Engineer: A lone tryptophan sits near a pair of aspartates in this site on the Knr4/Smi1-like domain-containing protein from Actinomycetes.

The target is MFSMLAESIENLWLEVERLSRPVASLRVPGVGAEQVENAFGAPIPSDVVEWFGWCNGVSYRPGQVQDDAALIPGYEPLSVRDAAGVKASYGDGDPVLGDRWIPLLGTGGGDFYAAVYEPSSPSSRVASVMIGGESRMAYESVEQMVNAFRNFFRTGVFFIADDGTLDADDDLWISSETGSGPEIA

The starting binder, a 70-residue minibinder, is MSVDEIYFRIRNKLARIIRKIFKEDLKNDPRSALAYHDPNSPWYKYKKARKDANEILRKILKKLREEEKK

The two are predicted to dock like this:
Amino acid sequence: MFSMLAESIENLWLEVERLSRPVASLRVPGVGAEQVENAFGAPIPSDVVEWFGWCNGVSYRPGQVQDDAALIPGYEPLSVRDAAGVKASYGDGDPVLGDRWIPLLGTGGGDFYAAVYEPSSPSSRVASVMIGGESRMAYESVEQMVNAFRNFFRTGVFFIADDGTLDADDDLWISSETGSGPEIA
Amino acid sequence: MSVDEIYFRIRNKLARIIRKIFKEDLKNDPRSALAYHDPNSPWYKYKKARKDANEILRKILKKLREEEKK
């Protein structure tokens, strides 16, 4: 079954492939809803299930650096296991995250994007979390986040730096997420 | 540009600078729960550097916000 989120993810992935990003060959195939539910407790929003159904993290090969695993600058897609580990390590009490949240992308350094949801909701909002700082709600849905990342690739907000690494125009990236930047669609 | 927007932009830039500093140390070091708790692990050091930098910036932001309120 093809959903709007699945189409959005495919469109983002085409940008990753167009730029010959190493993560394209490191992606671990996704998992089913049962594995996600076992890790985080049912019910899980369908957009989170679809996200992990597309990708269960990355598999580093010898000699590869974190940039090789990055889907967007600095962030790699998390496996269900790694997302559970990030959540457990971060702990409770973040007022932006509340009790029901699941990390999706992370830097390995304590920064991540997390789906934040209400019981029985079919979709999630997305928070940006940076350890030591204040969390913020960055996107209204996982689909909105994915479309924004695709647009950042298409418009050059995400770009390949002279040293071959995936980099970003941080001013445009942050202004877009705080509501002062361009429209996503 | 607001103080908050300036803060978020600097935080993102500093995050990537710190990642570049640790790039070679993080190479080939498998991520595990133990790596985040071992002070000698490159992943622990990277996490701590990010946390310390963000906390310093957050304290600076708090002072700047107080200066804006008159």

Analyst: That tryptophan is the target's W173, near D170 and D171. Every structure and binding outcome here is computed, not measured.

Engineer: The first step is K20->Y, in binder helix 1, where the lysine grazes target D163. Would it improve binding?

Analyst: Probably not; it looks unchanged. The tyrosine finds no lasting partner, and the lost contact seems too faint to matter. The starting design stays.

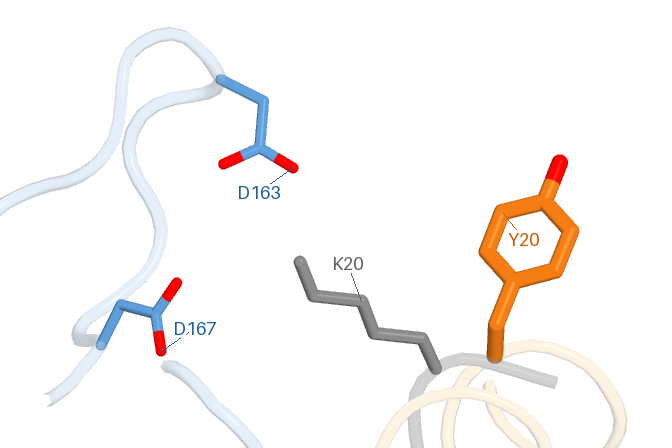
K20->Y near target D163 and D167, with the old side chain gray, the new one orange and target residues blue. Each close-up shows one of several predicted models, with close polar atoms joined by dashes; some don't hold up in repeat predictions, and the text doesn't count them.

Engineer: Does K20->Y/K23->V weaken binding? Binder K23 rests against target V65.

Analyst: Yes, it is predicted to be weaker, with no reliable placement on the target. Since K20->Y alone is neutral, suspicion falls on valine, perhaps too short to reach V65.

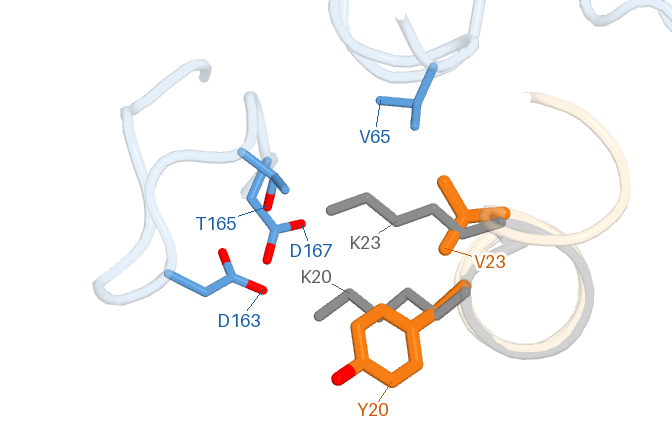
K20->Y/K23->V overlaid on the earlier pose, with target V65, D163, T165 and D167.

Engineer: In binder helix 3, N54 touches target I131, while E55 has no regular partner. Is N54->R/E55->N worse than the current lead?

Analyst: Yes, it is predicted to be worse, and its position is uncertain. Arginine may be too bulky there, but the two mutations cannot be separated.

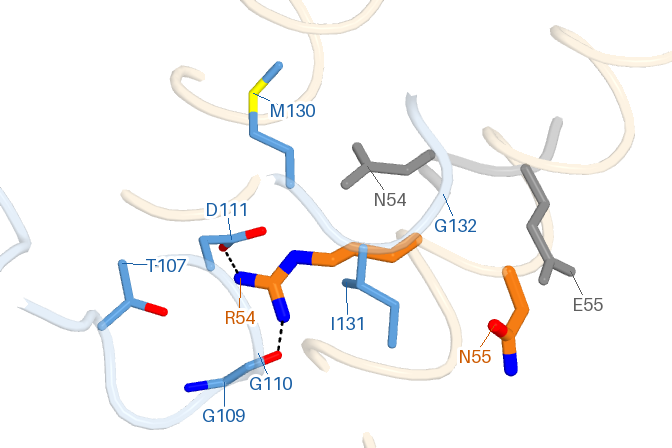
N54->R/E55->N near target D111, M130, I131 and G132.

Engineer: Binder R16, in helix 1, forms salt bridges with target D167 and D170. Would R16->M help?

Analyst: Probably not; it looks worse, and no convincing complex emerges. Methionine keeps much of the length but none of the charge, which those aspartates likely need.

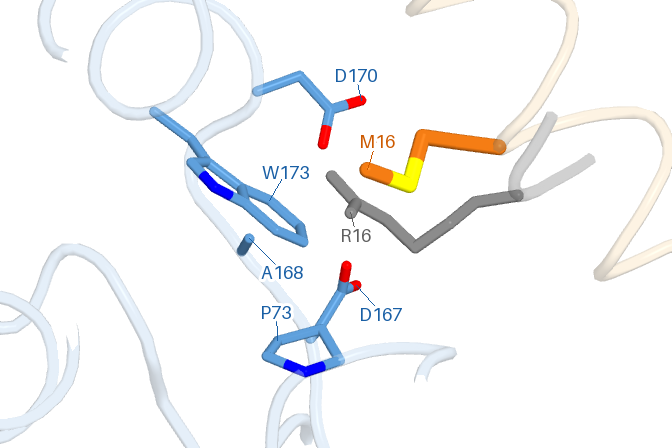
R16->M near target P73, D167, D170 and W173.

Engineer: Binder loop residue R31 touches target Y60 and pairs with E76 and D82. L34, in helix 2, has no consistent contact. Does R31->W/L34->E weaken binding?

Analyst: Not weaker; far stronger in the prediction, and it becomes the current lead. W31 lies against target L78, D82, V86 and G108, hydrogen bonding to the G108 backbone. E34 forms a salt bridge with target R81. The ring plausibly suits that partly nonpolar patch, but helix 1's contacts also shift, and neither mutation can take sole credit.

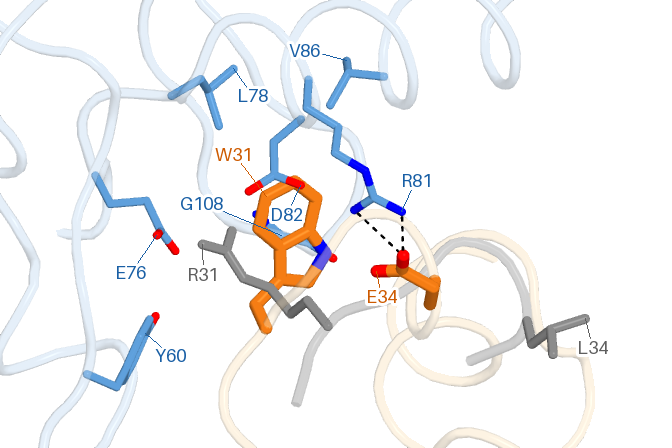
R31->W/L34->E with target Y60, E76, L78, R81, D82, V86 and G108.

Engineer: In helix 1 of that lead, R9 touches target I174 and K13 pairs with target D171. Is R9->K/K13->Y worse?

Analyst: Yes, far worse by prediction, without a dependable binding position. Tyrosine cannot keep the salt bridge, and lysine may cover I174 less well. Either could be responsible.

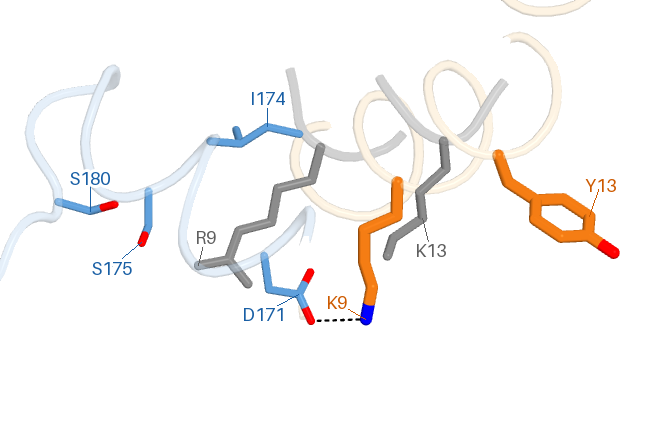
R9->K/K13->Y near target D171, I174, S175 and S180.

Engineer: Binder R19, also in helix 1, hydrogen bonds to target Q66 and touches G74. Would R19->Q make the binder better?

Analyst: Probably, yes, and it carries forward. Glutamine keeps both contacts and adds a hydrogen bond to the G74 backbone, while binder N28 gains one to the backbone of target G63. The shorter amide seems better matched to this loop.

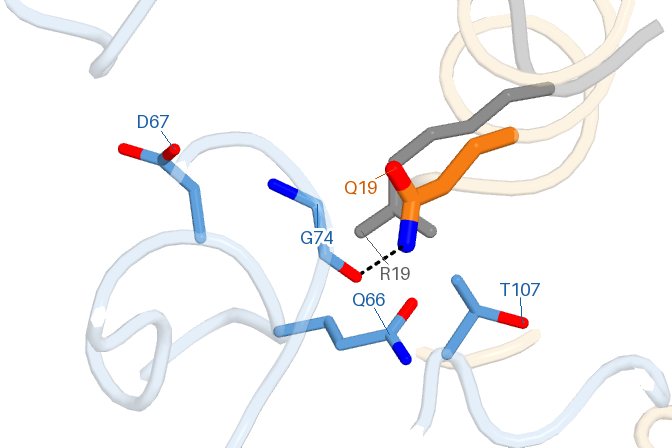
R19->Q with target Q66, D67, G74 and T107.

Engineer: Binder N54 now hydrogen bonds to the backbone of target I131 and touches G132. Does N54->H weaken binding?

Analyst: Yes, the predicted binding is far weaker. Histidine keeps that bond and touches target M130, G132 and G133, but binder Y7 loses target E134 and binder A15 loses M130. A larger residue here may push helix 1 out of position, which would fit the earlier arginine variant too.

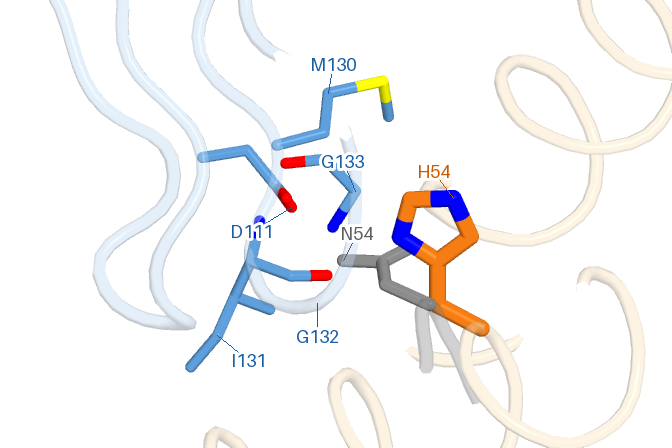
N54->H with target M130, I131, G132 and G133.

Engineer: Binder E34 pairs with target R81, and binder E55 touches target G132. Is E34->Q/E55->S worse than the current lead?

Analyst: Yes, it is predicted to be far worse, with no trustworthy docking. Losing the salt bridge is a plausible cause, but both variants that replace E55 fare poorly, so it may matter too.

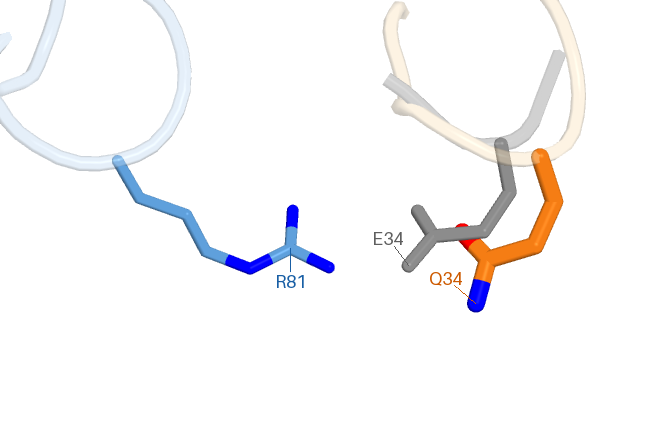
E34->Q from E34->Q/E55->S, overlaid on the earlier pose beside target R81.

Engineer: Binder R9 lies against target D171 and I174. Would R9->V alone help?

Analyst: Probably not; it looks far worse. Valine touches D170 and D171 but loses I174, and nearby helix 1 contacts rearrange. Arginine's reach may hold this helix in place, and valine is also a poorer helix former.

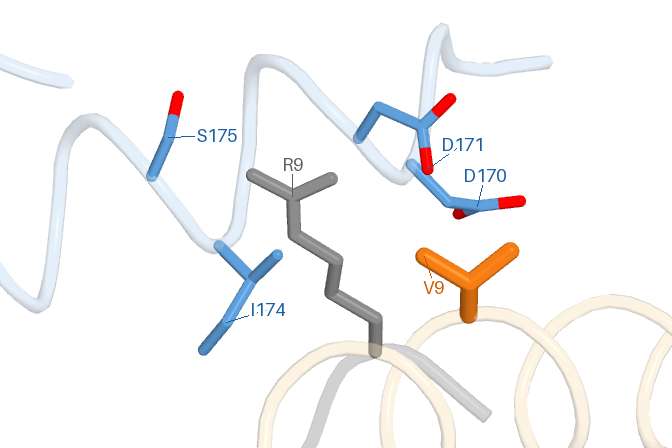
R9->V with target D170, D171, I174 and S175.

Engineer: Binder Q19 hydrogen bonds to target Q66 and the G74 backbone. Does Q19->F weaken binding?

Analyst: Yes, it is expected to be far weaker, and its placement becomes unreliable. Phenylalanine can make neither bond, and its rigid ring may crowd a spot that accepts flexible, polar arginine or glutamine.

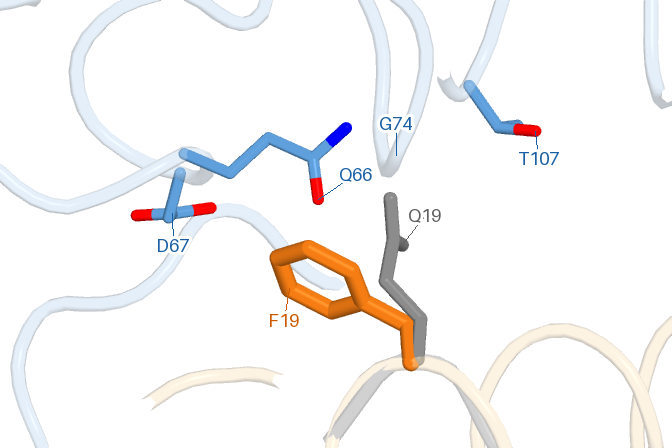
Q19->F overlaid on the earlier pose, with target Q66, D67, G74 and T107.

Engineer: F8, in binder helix 1, leans on target R136. Is F8->M worse?

Analyst: No, it is predicted to be equivalent, so F8 stays. Methionine touches target T178 instead, with gains and losses elsewhere. The position apparently needs no aromatic ring.

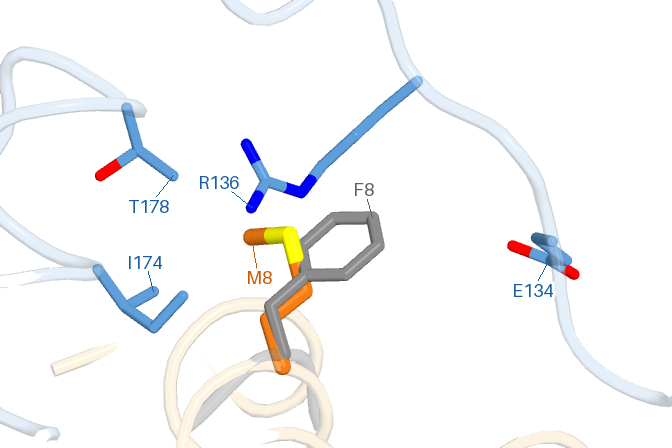
F8->M with target E134, R136, I174 and T178.

Engineer: Y46, in binder helix 3, covers target G108 and G109. Would Y46->F improve things?

Analyst: Probably not; it looks unchanged, and Y46 stays. Phenylalanine covers the same glycines, suggesting that the flat ring matters more than the hydroxyl.

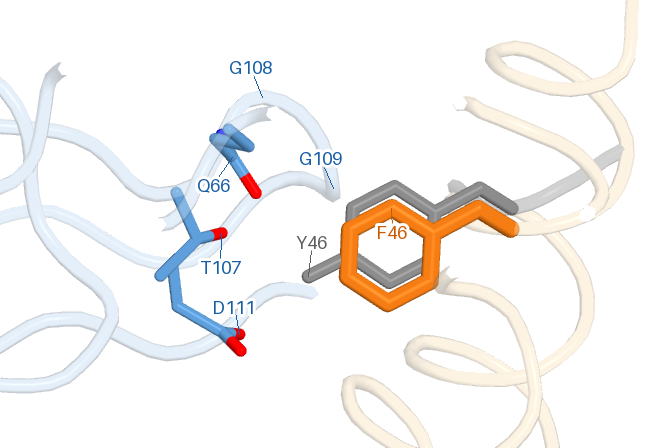
Y46->F with target T107, G108 and G109.

Engineer: On the same helix, R50 touches target G109 and forms a salt bridge with D111. Does R50->N weaken binding?

Analyst: Not weaker; the prediction is stronger, making this the current lead. N50 hydrogen bonds to the G109 backbone. Binder R11 takes over D111 and bonds to the backbone of target I131, leaving E134, while binder N12 reaches target M130. Shortening residue 50 may make room for R11, so the aspartate keeps a positive partner.

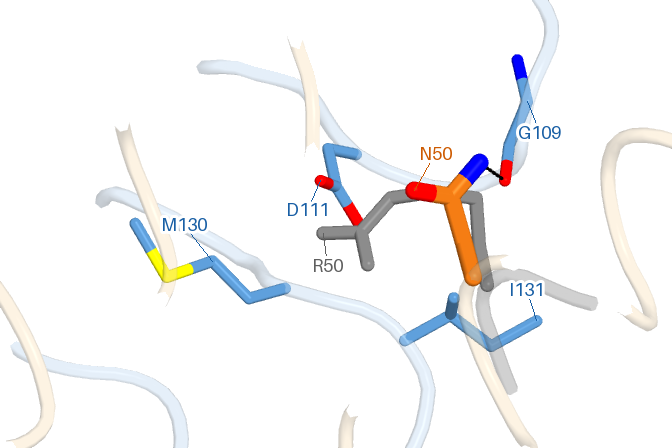
R50->N with target G109, D111, M130 and I131.

Engineer: E5, early in binder helix 1, hydrogen bonds to target T178 and S180. Is E5->Q worse?

Analyst: No, it comes out equivalent in the prediction, and E5 stays. Glutamine keeps only the T178 bond, so the charge and the S180 bond seem dispensable.

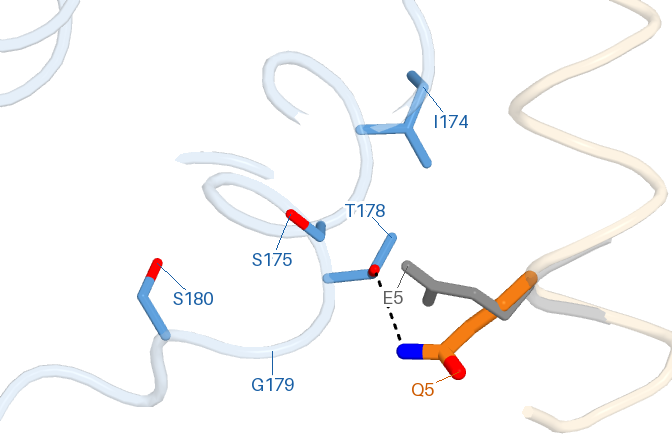
E5->Q with target I174, T178 and S180.

Engineer: Binder R16 touches target P73 and bridges D167 and D170. Would R16->V make the binder better?

Analyst: Probably not; it looks far worse. Valine only brushes D170, both salt bridges vanish, and binder R11 loses target D111 and I131. As with methionine, an uncharged residue seems unable to anchor helix 1 here.

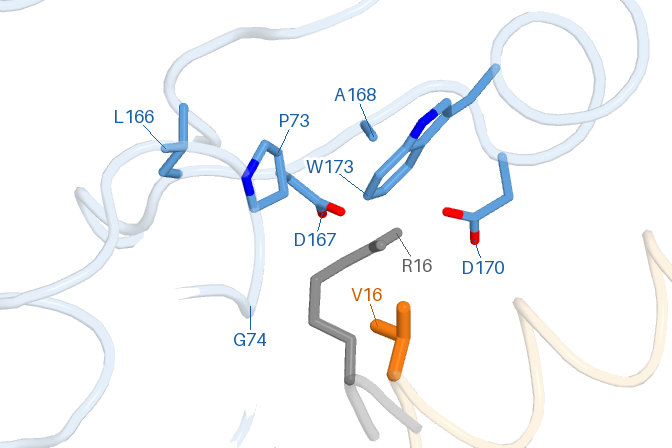
R16->V with target P73, D167, D170 and W173.

Engineer: Which design is best overall?

Analyst: The one carrying R19->Q/R31->W/L34->E/R50->N. It is predicted to bind far better than the start, with a confidently modelled interface.

Its sequence is MSVDEIYFRIRNKLARIIQKIFKEDLKNDPWSAEAYHDPNSPWYKYKKANKDANEILRKILKKLREEEKK

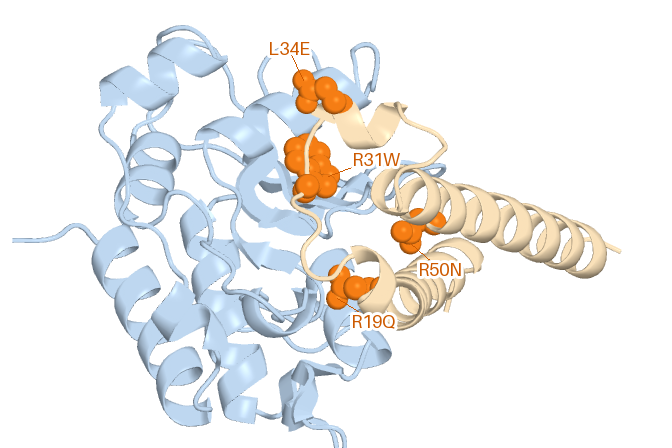
The final complex, with the target pale blue, the binder pale orange and side chains that differ from the start as orange spheres.

Engineer: What does this target want from a binder?

Analyst: The predictions favor positive partners for its aspartates: binder R16 for D167 and D170, and R11 for D111. They also favor long R9 across target D171 and I174, and K23 against V65. Binder N12 meets target W173, though no step tests it.

Along the target's glycine-containing loops, they favor binder amides that bond to backbone: Q19 at G74, N50 at G109 and N54 at G132. Binder rings suit the surface around target G108, with W31 reaching V86 and either tyrosine or phenylalanine at 46. W31 is favored together with E34, although E34's salt bridge is absent from the final model.

Binder positions 5 and 8 look tolerant of similar side chains. The predictions argue against removing the charge at 16, putting valine at 9 or 23, placing phenylalanine at 19, or enlarging 54.